The target is a DUF2116 family Zn-ribbon domain-containing protein from Bacteroidota.

Target sequence: MSNERKCLECGDTLRGRADQKFCGVHCRSSYNNKRLSATNNTIRRINRILRKNQLILSHLNPKGKTTVSKTELNFQGFHFGYQTHVQTTRQGRVYHFIYDQGYSLVDADKVMLVHKQE

Starting nanobody, numbered sequentially along the chain: QVQLQESGGGLVQAGGSLRLSCAASGSDFIILINDWDRQAPGKQRELVATIFDDGETDYADSVKGRFTISRDNAKNTVYLQMNSLKPEDTAVYYCNALVSLRGRRFRDYWGQGTQVTVSS

Predicted starting complex, target first:
Amino acid sequence: MSNERKCLECGDTLRGRADQKFCGVHCRSSYNNKRLSATNNTIRRINRILRKNQLILSHLNPKGKTTVSKTELNFQGFHFGYQTHVQTTRQGRVYHFIYDQGYSLVDADKVMLVHKQE
Amino acid sequence: QVQLQESGGGLVQAGGSLRLSCAASGSDFIILINDWDRQAPGKQRELVATIFDDGETDYADSVKGRFTISRDNAKNTVYLQMNSLKPEDTAVYYCNALVSLRGRRFRDYWGQGTQVTVSS
């Protein structure tokens, strides 16, 4: 059983060359398509959440700098676990960005919103 | 306070076409983003198509070039035009809307789904 080789997609025993991983072109294509599709679906779902977060921050901060409560962000349905990048100032203040919109937790309930212009 | 109703599903032969509709109803809302998801038995839910607030669209690789998402803002209705259908497209299709309620609160709503079955 340790020398038994099986198709990675269908599980059928392989009788060909030792480097063969699939019983045929159909199984190879199906296996590869499933792996790519699952990954791309995850990426697209995360991007969708990031767009929602960006819209919330942009809506709350039309003038480019404002302060809101953390309670307000939760009320809006903001997803704190989703961001594109983080920047830390020389003074140690941390800004979390979703694309061009950022926030910093100033204290336990105060959040500063900033718009990073390009 | 927003309800989504899908329609347009059914049985179709491979190579055929269907047009799904999803109408949003309620008061004091603006639709920002629409999605179409699908789920076949025993498979993961797949994000099929999105139309964003700026009108940009995005598609899963499996449907790109065959499916088209569009939106009629006056009717608060999103559409999915499905052409060149394959048996692999058989699934329950769900619509989603990200809305702004009274211009202050963002919320996602989902429809109950509509069955699409593509026969060989």

All structures and binding changes described here are computational predictions, not experimental observations.

The first step was D108K, in the binder's CDR3, where the aspartate formed salt bridges with target R48 and K52. With this edit, the target was predicted to find the binder a far looser partner. No reliable pose emerged, probably because a positive side chain now faced positive residues that the aspartate had attracted.

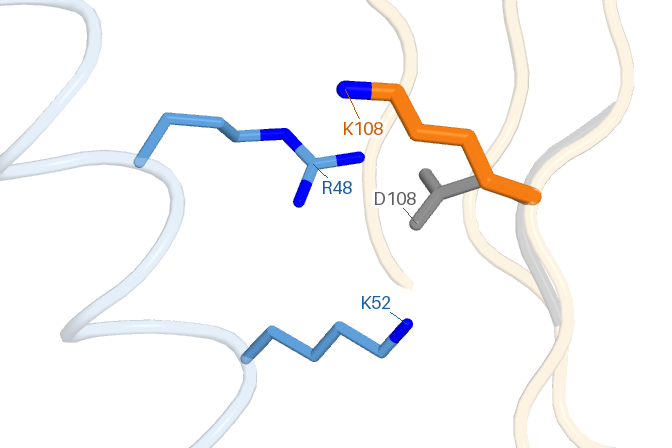
D108K, laid onto the earlier design's pose, near target R48 and K52, with the old side chain gray, the new one orange and target residues blue. The close-ups each come from a single predicted structure, whose polar contacts are dashed; a bond that most other predictions lack is treated as absent in the text.

I33Y/D35E altered CDR1. Binder I33 lay against target R48, R51 and L55, while D35 rested on R48 and formed a salt bridge with it. Binding-wise, the variant was predicted to be severely impaired. The model could not place it with confidence. Both replacements were larger and may have crowded the area around R48, but their effects could not be separated.

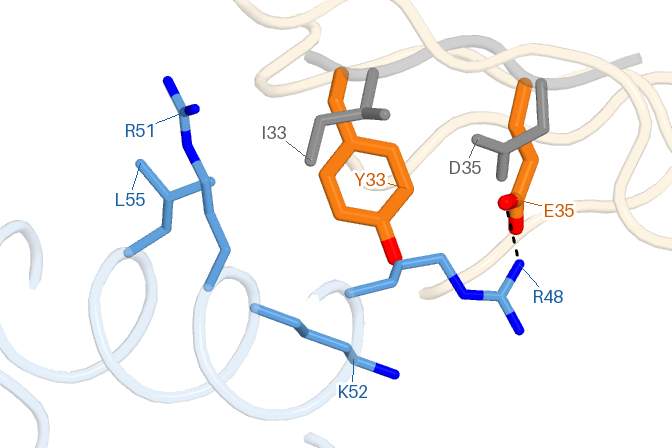
I33Y/D35E with target R48, R51, K52 and L55.

R105K changed a CDR3 arginine that leaned on target F75. The edit had a neutral influence on predicted binding and was not kept. Lysine touched F75 too, suggesting that either long side chain could cover the ring.

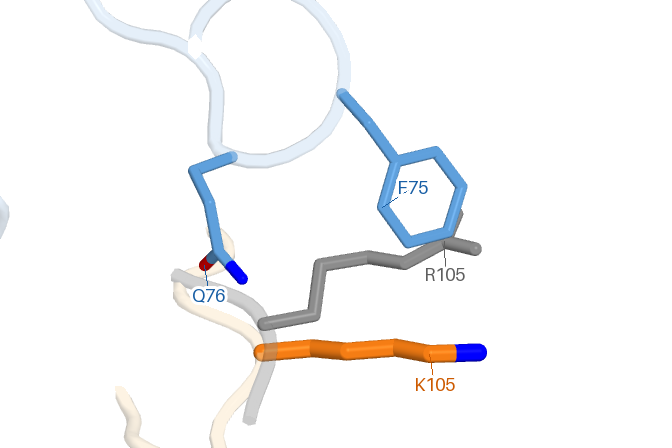
R105K with target F75 and Q76.

I33M replaced the CDR1 isoleucine sitting against target R48, R51 and L55. Computed binding resembled that of the best design so far, and I33 stayed. Methionine kept those contacts and also reached target K52. A flexible hydrophobic side chain apparently served as well as a branched one against the leucine and the aliphatic stems of the basic residues.

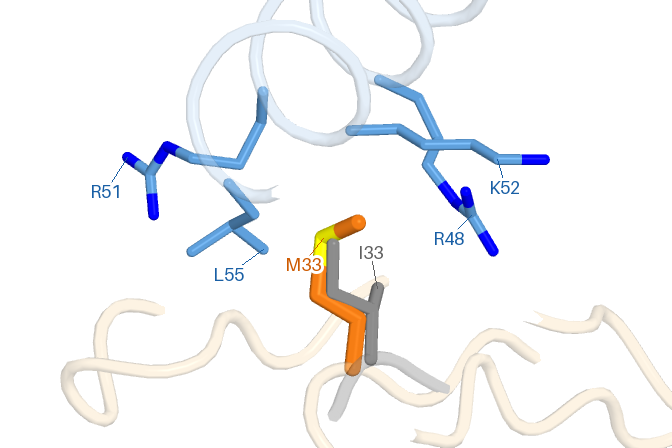
I33M with target R48, R51, K52 and L55.

D35T/Y59S combined edits in CDR1 and CDR2. Binder D35 was paired with target R48, whereas Y59 only grazed target R44. The target was expected to find this variant a much looser partner. No dependable pose was found. Removing the negative charge beside R48 was a plausible cause, although the serine may have contributed.

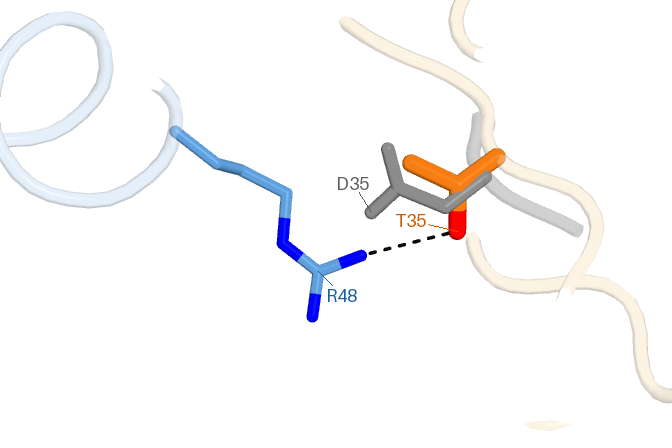
D35T with target R48.

G103P fell at a CDR3 glycine whose backbone hydrogen-bonded to target H59. Predicted binding was essentially unchanged, and the glycine was retained. Proline made no lasting contact, but neighboring binder R104 gained a hydrogen bond to the backbone of H59, which may have offset the loss.

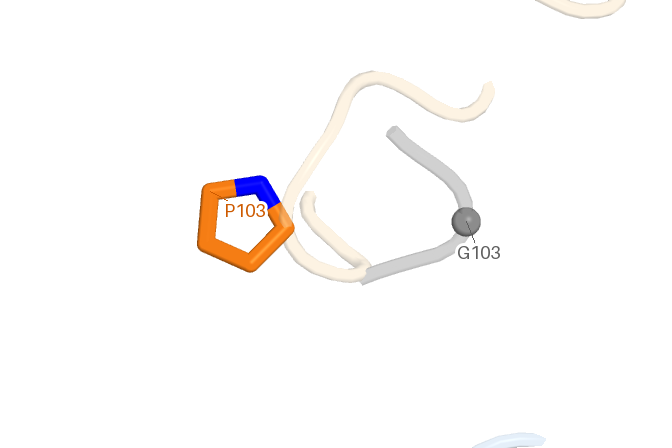
G103P, with the old binder laid onto the new pose and no target residue near enough to be drawn.

Y59H changed, on its own, the CDR2 tyrosine that brushed target R44. It neither favored nor disfavored modelled binding and was not adopted. Histidine touched R44 just as lightly, so the choice between these rings seemed to matter little.

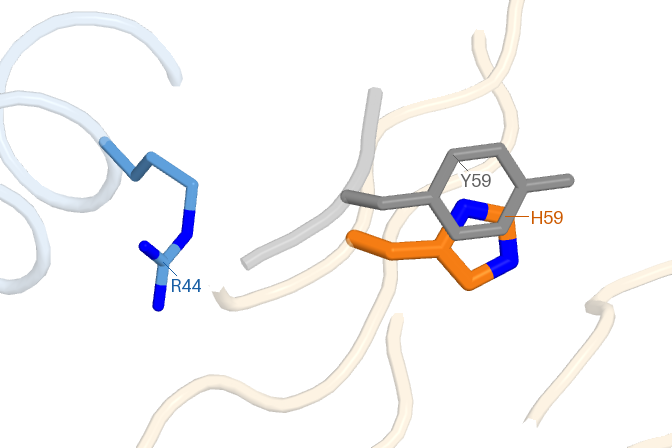
Y59H with target R44.

D108R returned to the CDR3 aspartate bridging target R48 and K52. Predicted binding trailed far behind that of the best design so far. As with lysine, the model found no convincing pose, which reinforced the inference that a positive charge was repelled here.

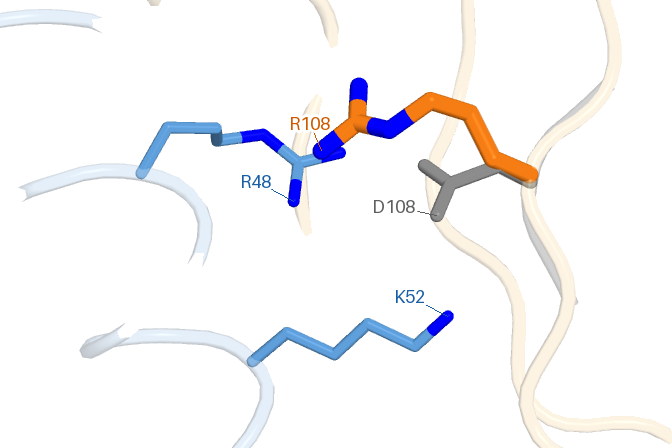
D108R, laid onto the earlier design's pose, with target R48 and K52.

I33S put a small polar residue in place of the CDR1 isoleucine that contacted target R48, R51 and L55. The model made it a far looser partner for the target. Serine had no consistent contact, and the surroundings shifted. Binder D35 stopped resting on R48, D53 lost its salt bridge to R51, and L47 lost its backbone hydrogen bond to target R44. New salt bridges, from binder D37 to R48 and D61 to R44, did not compensate. Since methionine was tolerated, the likely problem was lost hydrophobic bulk.

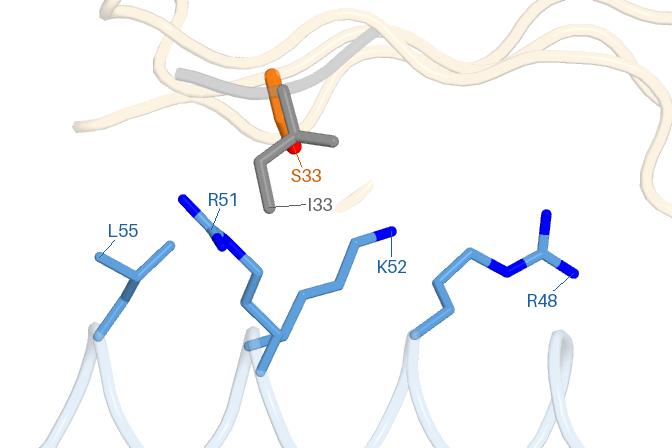
I33S with target R48, R51, K52 and L55.

R105P/F106L edited adjacent CDR3 residues. Binder R105 touched target F75, and F106 lay across target L55, I56 and H59. In the prediction, binding was impaired. Proline contacted F75 and target Q76, while leucine kept the phenylalanine's partners and added a backbone hydrogen bond to Q76. However, binder R104 lost its own backbone bond to Q76, and L47 came off target R45. A stiffer loop or thinner coverage of the hydrophobic patch could have been responsible.

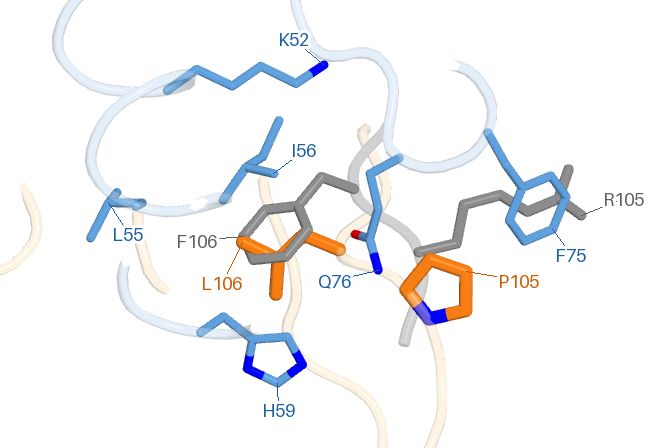
R105P/F106L with target K52, L55, I56, H59, F75 and Q76.

D54R/R105Y changed a CDR2 aspartate that hardly reached target R51 and the CDR3 arginine on target F75. Together the edits favored predicted binding, and the variant became the best design so far. Binder R54 made no stable contact, and Y105 lay against F75. Elsewhere, binder E56 gained a salt bridge to R51 and D61 settled against target N40. An aromatic ring may have suited F75 better, but neither edit was tested alone, so the credit belonged to the pair.

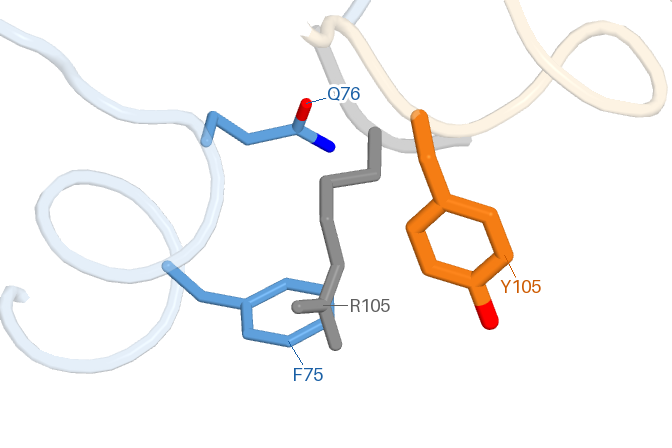
R105Y with target F75 and Q76.

On this new background, D53M replaced a CDR2 aspartate that formed a salt bridge with target R51 and touched L55. Modelled binding fell short of the best design so far. Methionine found no steady partner, and the salt bridges from binder E56 to R51 and binder D37 to target R45 also disappeared. Although binder R45 and L47 gained backbone hydrogen bonds to target N41, the result suggested that an acid beside R51 was worth more.

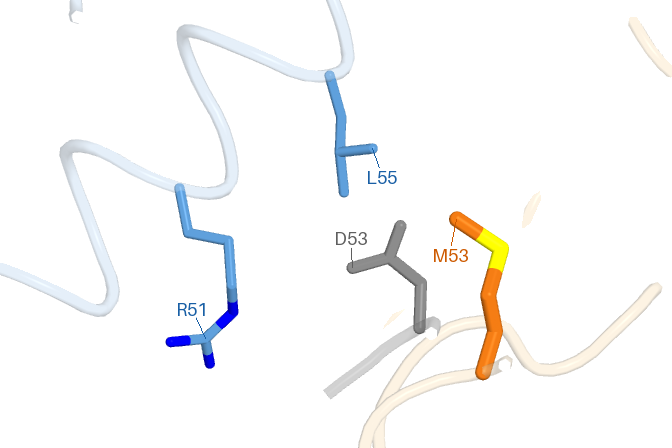
D53M with target R51 and L55.

F52D exchanged the CDR2 phenylalanine stacked against target R51 for an acid. The target was predicted to find the variant a looser partner. The new aspartate formed a salt bridge with R51, but binder D53 lost its own, and binder L47 moved away from target R44 and R45 toward N41. The edit apparently gave up the ring's packing merely to relocate an existing charge pair.

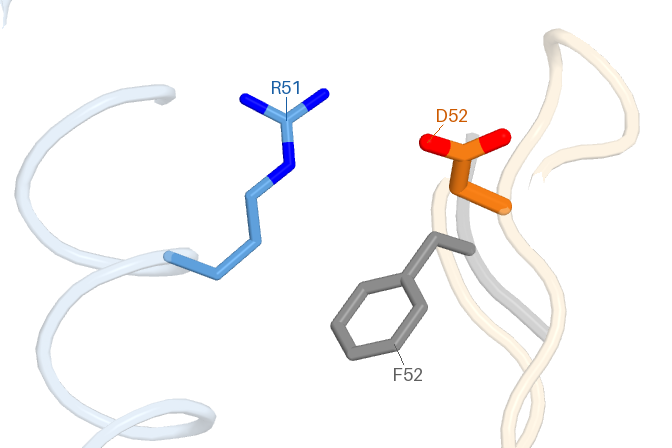
F52D with target R51.

I33Q/D58N involved the CDR1 isoleucine on target R48, R51 and L55, and a CDR2 aspartate that held target R44 through packing, a salt bridge and a backbone hydrogen bond. Binding-wise, the computed variant was impaired. Glutamine hydrogen-bonded to R51 in place of the isoleucine's packing, and asparagine only skimmed R44. Binder E56 also lost its salt bridge to R51, though D37 gained one to R48. Either the lost hydrophobic contact or the lost charge could have explained the decline.

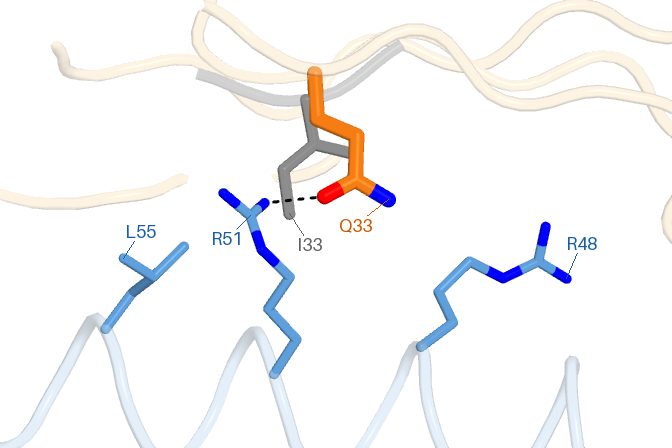
I33Q with target R48, R51 and L55.

D58W/Y105F changed the same CDR2 aspartate at target R44 along with the CDR3 tyrosine on target F75. The pair strongly disfavored predicted binding. Tryptophan lay against R44 without the aspartate's polar bonds, and phenylalanine still touched F75. Binder L47 lost its backbone hydrogen bond to R44, while D61 left target N40 and paired with R44. The rearrangement pointed toward the bulky tryptophan, but a role for the missing tyrosine hydroxyl could not be excluded.

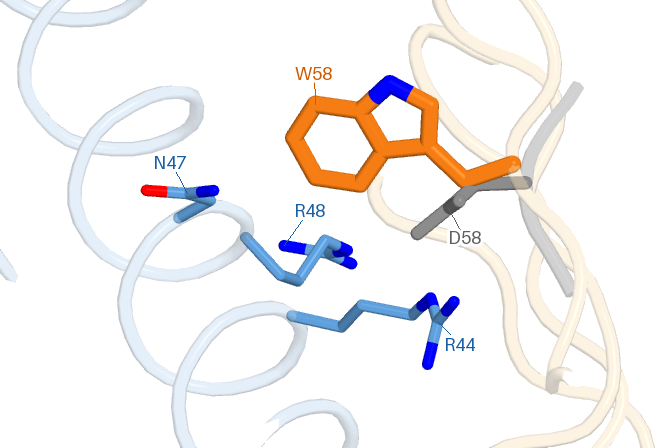
D58W with target R44, N47 and R48.

F52Y added a hydroxyl to the CDR2 ring resting on target R51. Predicted binding surpassed that of the best design so far, and the edit was carried forward. Tyrosine stayed on R51 and extended to target R48, while binder D61 no longer pressed against target N40. Unlike aspartate, it preserved a flat surface for the arginine, and its longer reach probably accounted for the gain.

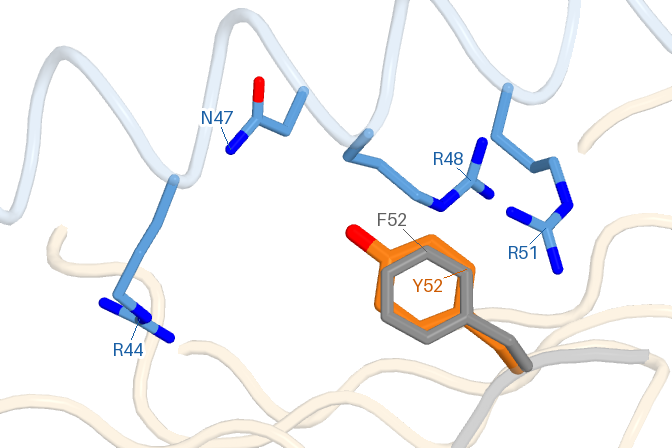
F52Y with target R44, N47, R48 and R51.

S100L changed a CDR3 serine that had no regular contact with the target. With it, the target was expected to find the binder a tighter partner, and the edit was kept. Leucine packed against target H59. This added nonpolar contact seemed to outweigh the loss of binder D58's salt bridge to target R44 and binder R104's backbone hydrogen bond to H59.

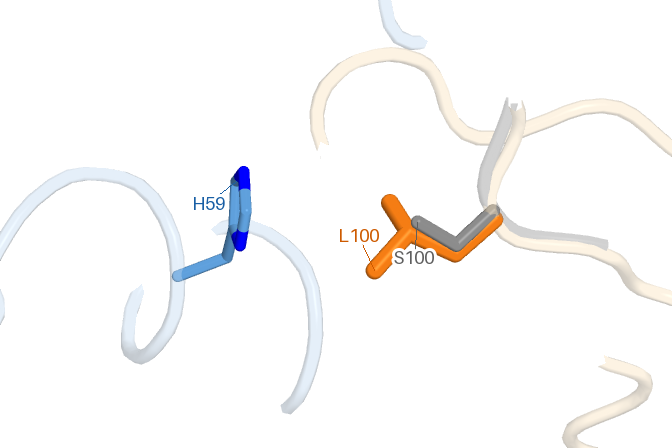
S100L with target H59.

The best design overall carried F52Y/D54R/S100L/R105Y. It was predicted to bind far better than the starting nanobody, with a confidently modelled interface in which binder Y52 also hydrogen-bonded to the backbone of target R48.

Final sequence: QVQLQESGGGLVQAGGSLRLSCAASGSDFIILINDWDRQAPGKQRELVATIYDRGETDYADSVKGRFTISRDNAKNTVYLQMNSLKPEDTAVYYCNALVLLRGRYFRDYWGQGTQVTVSS

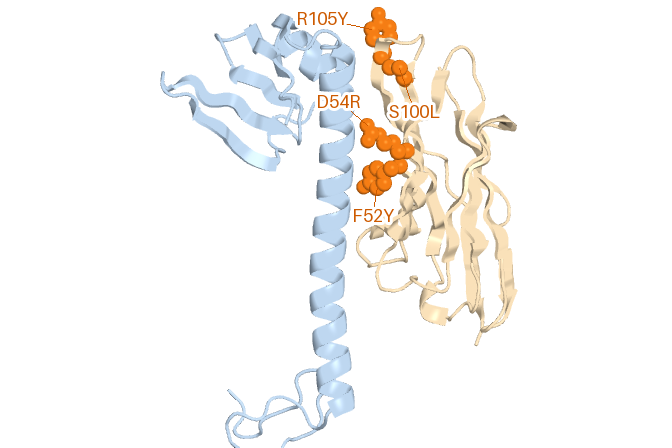
The whole final complex, with the target pale blue, the binder pale orange and side chains that differ from the start as orange spheres.

Overall, the predictions favored a binder that met the target's basic helical surface with well-placed acids and covered it with nonpolar side chains. The final design had D108 at target R48 and K52, D35 at R48, D53 at R51 and framework D37 at target R45. Single edits supported the acids at binder positions 108 and 53, whereas the evidence for D35 and for D58, beside target R44, came only from paired edits. Binder position 33 did best with isoleucine or methionine and position 52 with tyrosine, both against R48 and R51.

In CDR3, the model favored leucine at position 100 against target H59. It also retained F106 on target L55, I56 and H59, and Y105 on F75, the latter adopted together with R54. Binder positions 59 and 103 tolerated histidine and proline without gain. The changes to avoid were a positive charge at 108, a small polar residue at 33, loss of the acid at 53, and trading the ring at 52 for another acid.